# Editing a nanobody against a Bacteroidota PIN domain protein

The target, a PIN domain-containing protein from Bacteroidota: MRYLLDTNILVFLLLNQEELSPRVRAIVKDYSNLLYTSSVCIVELLQLYRIRKVEQVYKTTDALLSALTKELYVEVLPFGKRQINTLMKLSIAPGHNDPFDHAVISHAIADRLTLISSDRKFEQYQSQRLSFVFNKR

The starting binder, a nanobody (VHH): QLQLQESGPGLVKPSETLSLTCTVSGGSISSSLYAWGWIRQPPGKGLEWIGHIVGADSTHYEPSLENRVTISVDTSKNQFSLKLSSVTAADTAVYYCARFLRLKTVDHRGQGTLVTVSS

The site centres on target residues Val28 to Asn33, where a helix runs into a loop, with Glu71 to Tyr73 alongside. In the binder's CDR1, Leu33 rests on target Tyr31. In CDR2, Val54 and His60 meet target Glu71. In CDR3, Leu101, Leu103 and Thr105 gather around target Lys29, while Arg102 hydrogen-bonds to the target backbone. Numbering is sequential along each chain and follows no antibody scheme.

All structures and binding outcomes here come from computation, not from measurement.

## CDR1 and CDR3 along the target's helix and loop

Trial 1. What does p.Leu33Ser do in CDR1?

Result: The edit is predicted to improve binding and enters the working design. Leucine lay against target Tyr31, whereas serine hydrogen-bonds to target Asp30 and pairs its backbone with that of Tyr31. Binder Ser32 also gains a backbone bond with target Ser32, though binder Arg102 loses its bond to target Leu72. A smaller residue may let the two loops draw together.

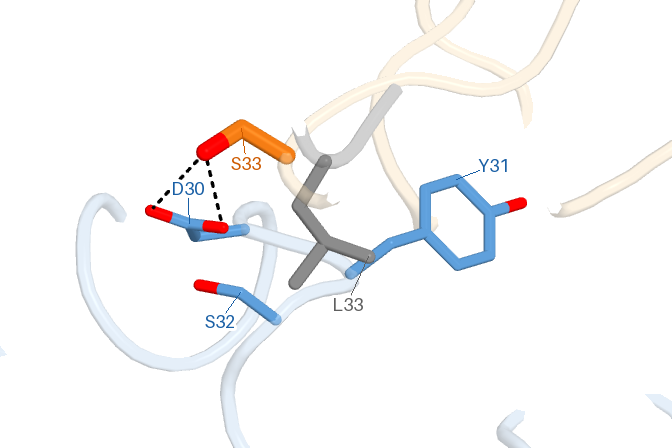
The p.Leu33Ser edit, with the old binder laid onto the new pose, the old side chain gray, the new one orange and target Asp30, Tyr31 and Ser32 blue. Each close-up shows one of several predicted models, with close polar atoms joined by dashes; a bond that most other predictions lack is treated as absent in the text.

Trial 2. How does p.Ser33Arg + p.Arg102Glu fare across CDR1 and CDR3?

Result: This is a far poorer predicted binder, and it is set aside. No reliable pose emerges. Binder Arg102 had bonded to the backbone of target Val28, Asp30 and Asn33, and glutamate cannot donate such hydrogen bonds. Arginine at 33 could also crowd the loop, so either edit may be responsible.

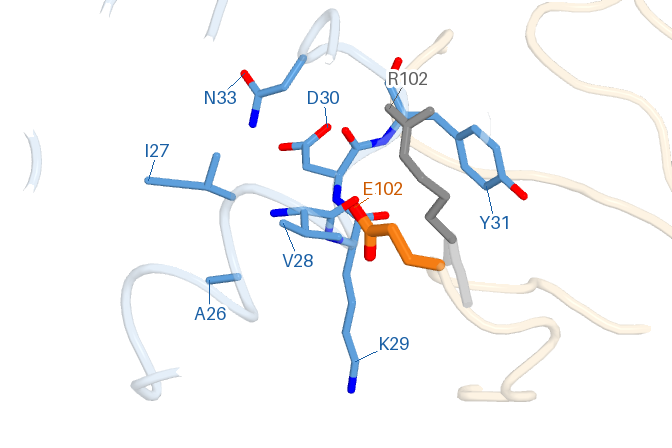
The p.Arg102Glu edit, laid onto the earlier pose, beside target Val28, Asp30 and Asn33.

Trial 3. What follows from p.Ile29Val + p.Thr105Glu, in the same two loops?

Result: Predicted binding is about the same, and neither edit is kept. Binder position 29 has no steady target contact before or after. Glu105 touches target Lys29 as threonine did and adds a salt bridge, perhaps worth little because water competes for both charges.

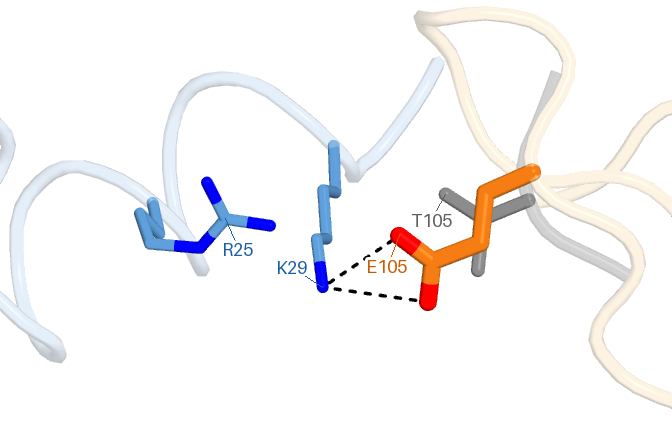
The p.Thr105Glu edit near target Arg25 and Lys29.

Trial 4. What is the effect of p.Ser33Tyr + p.Leu103Ile?

Result: The pair is predicted to be very harmful and is dropped. Binder Ser33 had bonded to target Asp30, and Leu103 had touched target Gln17, Val28 and Lys29. The variant cannot be placed with confidence. Tyrosine's bulk or isoleucine's branching near the backbone might be the cause.

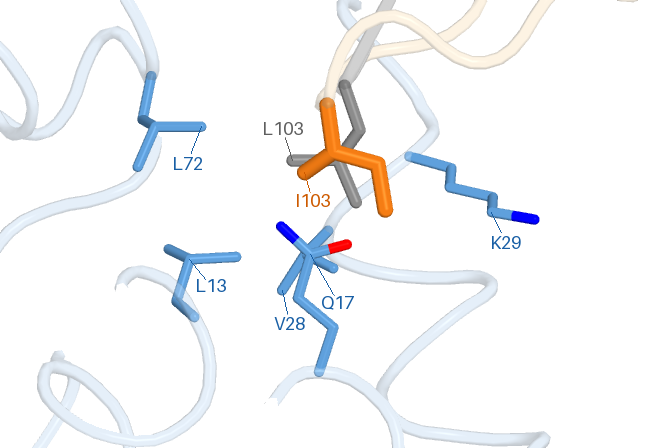
The p.Leu103Ile edit among target Gln17, Val28 and Lys29.

## Around target Lys29 and Tyr31

Trial 5. What happens with p.Leu101Gly in CDR3?

Result: The variant is predicted to bind far worse, so leucine stays. It had leaned on target Lys29, and without it no convincing complex forms. Glycine removes the side chain and may also loosen the loop that presents binder Arg102.

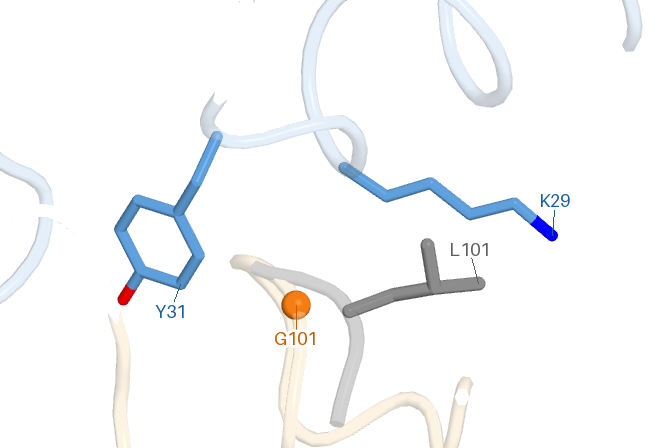
The p.Leu101Gly edit beside target Lys29 and Tyr31.

Trial 6. How does p.Leu101Tyr compare with the working design?

Result: It is predicted to be harmless, but offers no gain and is not adopted. Tyrosine takes over leucine's contact with target Lys29. Nearby, binder Arg102 regains target Leu72 while Leu103 slips off target Val28. Position 101 seems to need a side chain without demanding one shape.

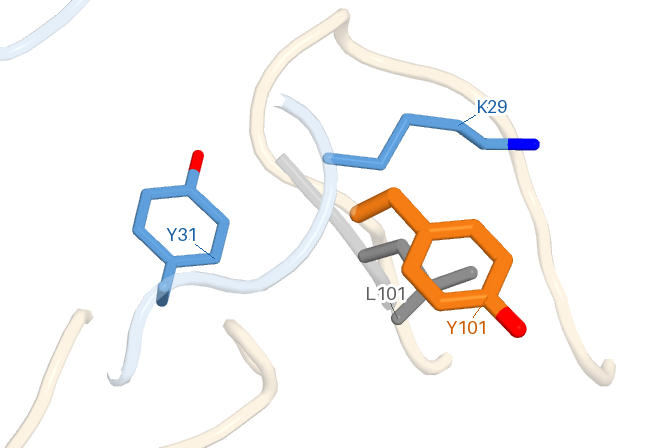
The p.Leu101Tyr edit beside target Lys29 and Tyr31.

Trial 7. What does p.Arg102Asp do in CDR3?

Result: It is predicted to impair binding severely, and arginine is retained. Besides bonding to the target backbone, arginine lay along target Val28, Lys29, Tyr31 and Leu35. Aspartate yields no dependable pose, probably because it is short and its negative charge suits backbone carbonyls poorly. This single edit shows that position 102 matters by itself.

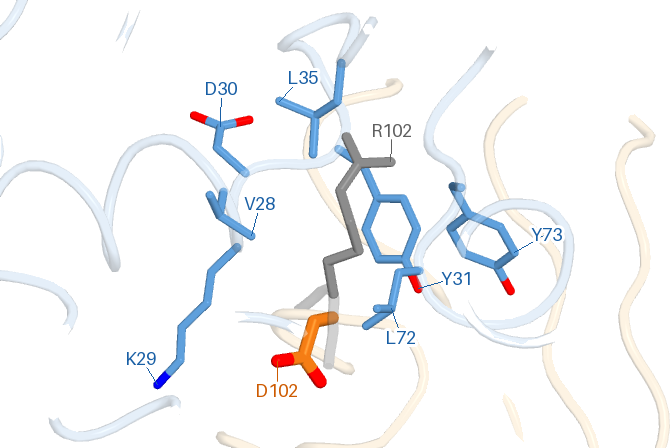
The p.Arg102Asp edit, laid onto the earlier pose, among target Val28, Asp30, Tyr31 and Leu35.

Trial 8. What comes of p.Ala35Arg in CDR1?

Result: The modelled interface deteriorates sharply, and the edit is discarded. Binder Ala35 had fitted against target Tyr31, but with arginine the binder's placement becomes uncertain. There is probably too little room for a long, charged side chain.

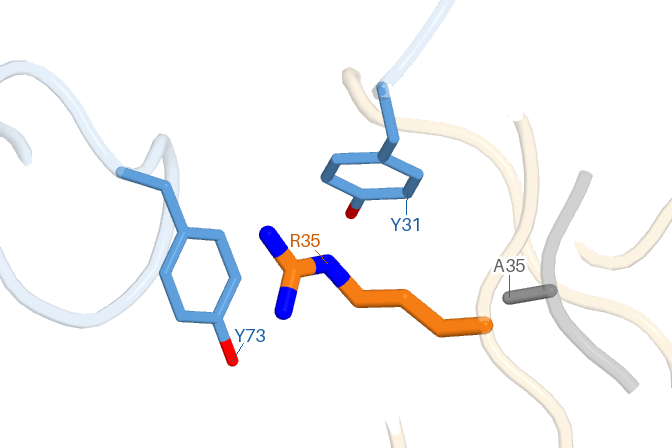
The p.Ala35Arg edit near target Tyr31 and Tyr73.

Trial 9. How does p.Ser33Gly + p.Thr105Glu turn out?

Result: Predicted binding hardly moves, and the working design stands. Binder Gly33 keeps the backbone bond with target Tyr31 but loses the bond to Asp30, and the Ser32 residues of the two chains unpair. Binder Glu105 gains a salt bridge to target Lys29. The losses may be minor, or offset by that gain.

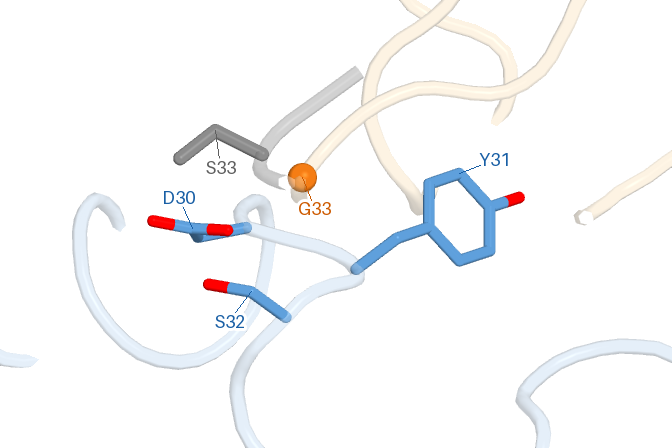
The p.Ser33Gly edit beside target Asp30, Tyr31 and Ser32.

Trial 10. What is the effect of p.Arg102Pro?

Result: Proline makes a much poorer predicted binder, with no trustworthy pose, and is rejected. It cannot reproduce arginine's side-chain bonds. Its rigid ring and lack of an amide hydrogen may also disrupt the backbone pairing with target Lys29.

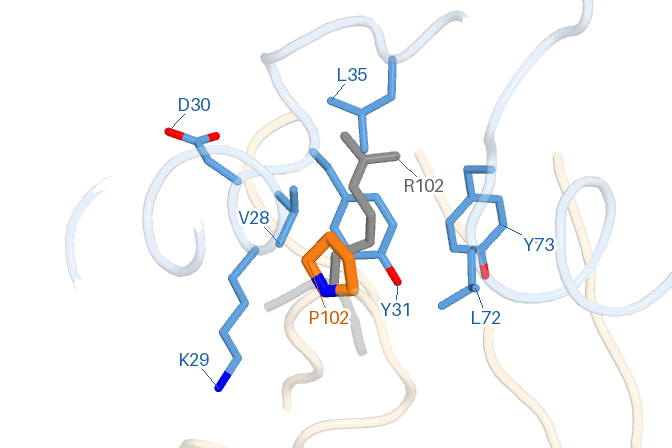
The p.Arg102Pro edit among target Val28, Lys29, Tyr31 and Leu35.

Trial 11. What does p.Leu101Val + p.Thr105Glu do within CDR3?

Result: The pair is predicted to be neutral and is not carried forward. Binder Val101 still touches target Lys29, consistent with a tolerant position. Glu105 replaces threonine's packing with salt bridges to target Arg25 and Lys29, yet charge pairing again brings no evident benefit.

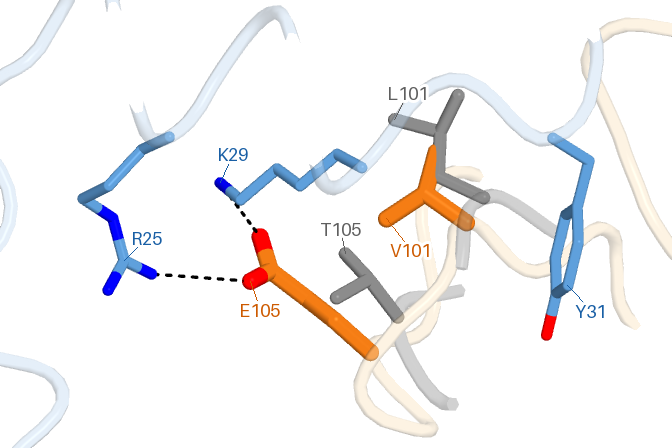
The p.Leu101Val + p.Thr105Glu edits near target Arg25, Lys29 and Tyr31.

Trial 12. How does p.Ser32Asp + p.Arg102Pro fare?

Result: The variant is predicted to bind much worse and is abandoned. Binder Ser32 had paired with the backbone of target Ser32, next to the stretch held by binder Arg102. Now no pose is reliable. Proline alone had a similar effect, so little can be learned about the aspartate.

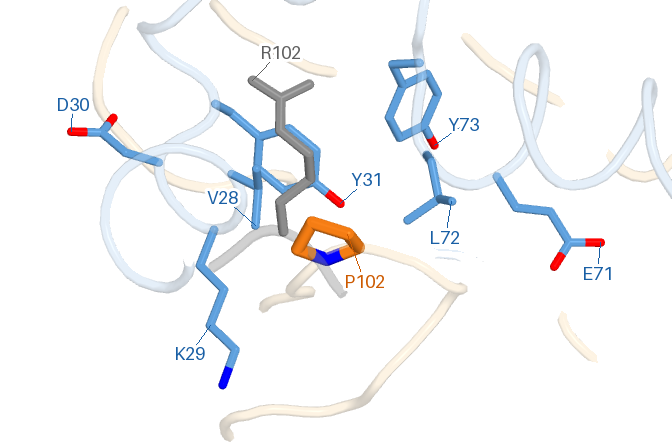
The p.Arg102Pro edit near target Lys29, Asp30, Tyr31 and Leu72.

Trial 13. What happens with p.Ala35Phe?

Result: The edit is predicted to be strongly harmful, so alanine remains. Its contact with target Tyr31 gives way to an uncertain complex. Since an aromatic residue fares like a charged one here, size is the likely shared problem.

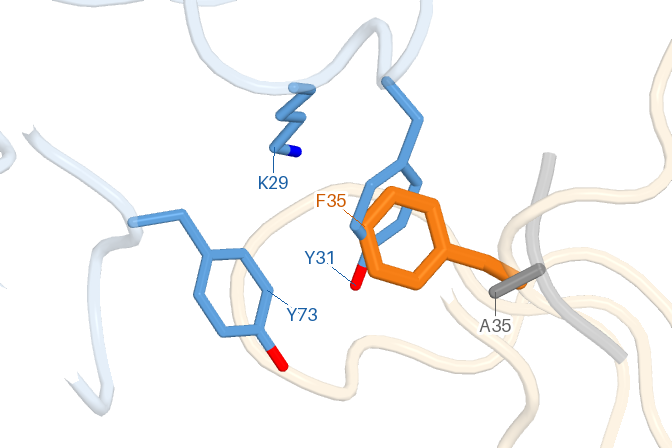
The p.Ala35Phe edit, laid onto the earlier pose, near target Lys29, Tyr31 and Tyr73.

## CDR2 and CDR3 against the target's helices

Trial 14. What follows from p.His60Asn + p.Leu103Trp?

Result: The modelled interface improves greatly, and both edits join the working design. Binder Trp103 keeps leucine's contacts with target Gln17, Val28 and Lys29, extends to Leu13, Leu20, Arg25 and Leu72, and hydrogen-bonds to the Leu13 backbone. Its ring appears to fill a largely hydrophobic pocket. In CDR2, position 60 trades histidine's hydrogen bond and packing with target Tyr73 for a bond to the Lys70 backbone. Binder Thr105 leaves target Lys29. This trial alone cannot divide the credit.

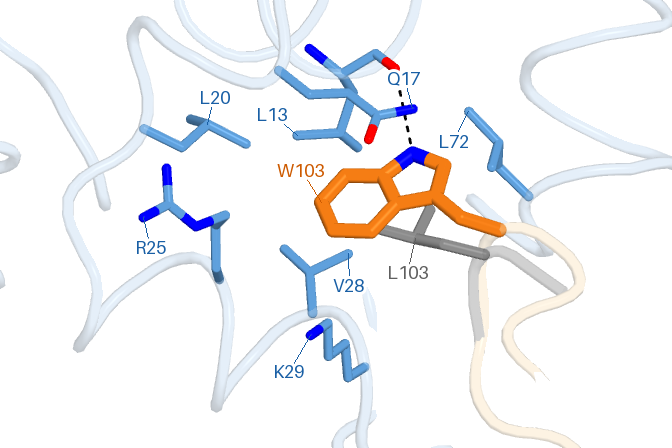
The p.Leu103Trp edit among target Leu13, Gln17, Leu20, Val28 and Leu72.

Trial 15. What does p.Trp103Leu do with binder Asn60 in place?

Result: The variant is predicted to bind worse, so tryptophan is kept. Leucine reaches only target Gln17 and Lys29, giving up the wider packing and the bond to Leu13. This isolates a contribution from Trp103, though it does not exclude one from Asn60.

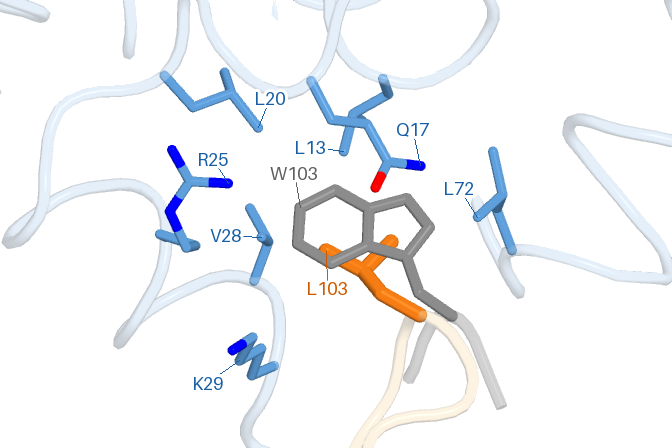
The p.Trp103Leu edit among target Leu13, Gln17, Leu20 and Lys29.

## Around target Tyr31, Ser32 and Tyr73

Trial 16. How does p.Ser32Asp + p.Ser33Ala turn out in CDR1?

Result: The pair is predicted to impair binding and is left out. Both positions keep their backbone bonds, but binder Ala33 lacks serine's bond to target Asp30. Glycine lost that bond in trial 9 without net cost, in a different background, so repulsion between binder Asp32 and target Asp30 may also contribute.

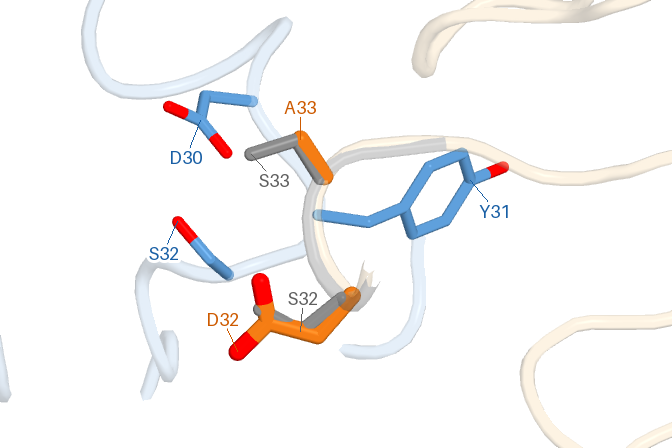
The p.Ser32Asp + p.Ser33Ala edits beside target Asp30, Tyr31 and Ser32.

Trial 17. What comes of p.Tyr34Leu + p.Ser58Tyr, in CDR1 and CDR2?

Result: This is a far poorer predicted binder, and the working design is unchanged. Binder position 34 only grazes target Tyr31 either way. Ser58 had brushed target Tyr73, whereas Tyr58 presses against it and target Lys70. Meanwhile, binder Ser33 replaces its neighbour as the partner of target Ser32 and loses target Asp30. That rearrangement may outweigh the added packing, and either edit could cause it.

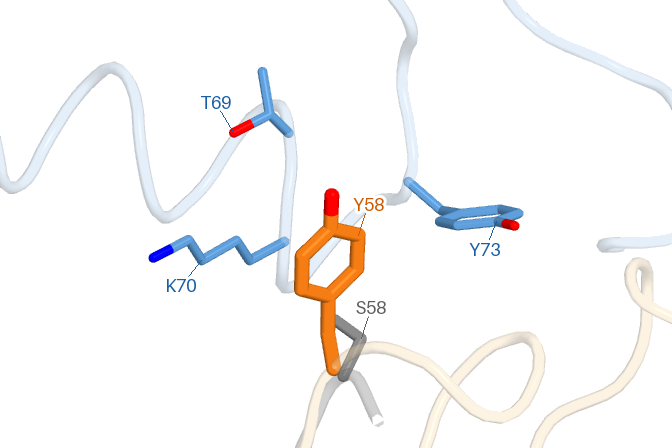
The p.Ser58Tyr edit, with the old binder laid onto the new pose, near target Thr69, Lys70 and Tyr73.

Trial 18. What is the effect of p.Ala35Gly + p.Phe100Val, in CDR1 and CDR3?

Result: The edits are predicted to be harmless but no help, and are not adopted. Binder Gly35 has less contact with target Tyr31 than alanine had, position 100 stays at the fringe of that residue, and binder His52 gains a hydrogen bond to it. Position 35 appears to tolerate shrinking much better than growing.

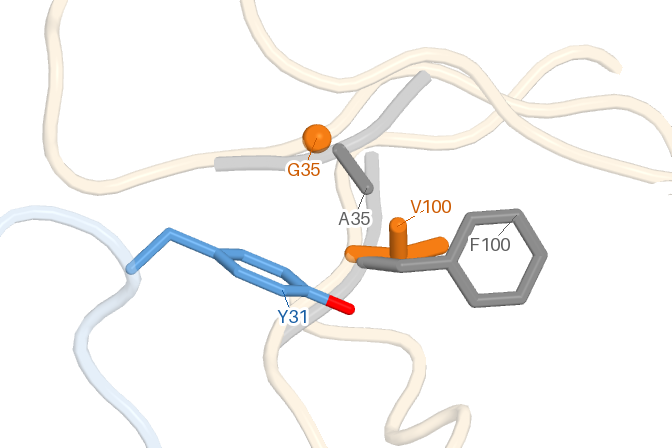
The p.Ala35Gly + p.Phe100Val edits beside target Tyr31.

## The whole interface

The best design carries p.Leu33Ser + p.His60Asn + p.Leu103Trp. It has a confidently modelled interface and is predicted to bind far better than the starting nanobody.

Its sequence: QLQLQESGPGLVKPSETLSLTCTVSGGSISSSSYAWGWIRQPPGKGLEWIGHIVGADSTNYEPSLENRVTISVDTSKNQFSLKLSSVTAADTAVYYCARFLRWKTVDHRGQGTLVTVSS

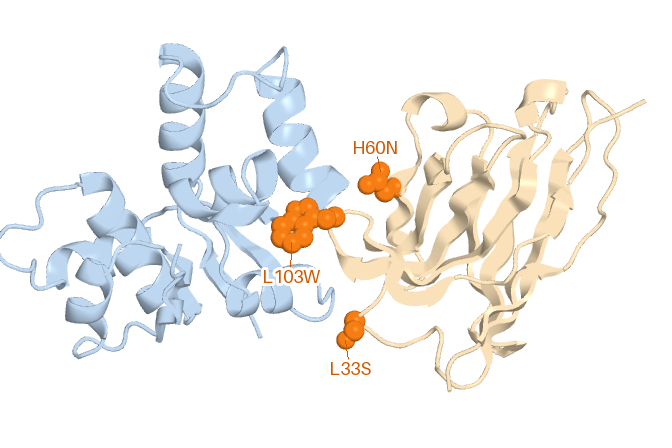
The whole final complex, with the target pale blue, the binder pale orange and the side chains that differ from the start as orange spheres.

The predictions favor a binder anchored by CDR3. Arginine at 102 supplies the reach and hydrogen-bond donors for the target backbone at Val28, Asp30, Asn33 and Leu72. Tryptophan at 103 offers a broad ring to the pocket around target Leu13, Leu20 and Val28. Position 101 needs a side chain against target Lys29, with leucine, tyrosine and valine all serving.

In CDR1, the predictions favor small residues beside target Tyr31: serine at 33, which allows backbone pairing, and alanine or perhaps glycine at 35. Asparagine at 60 in CDR2 is compatible with the site, though its own benefit is uncertain.

They disfavor acidic residues or proline at 102, glycine at 101, and bulk at 35 and probably at 33. More contacts are not always better: variants with salt bridges from 105 show no net predicted gain, and the variant with extra packing at 58 and a rearranged CDR1 is predicted to bind far worse.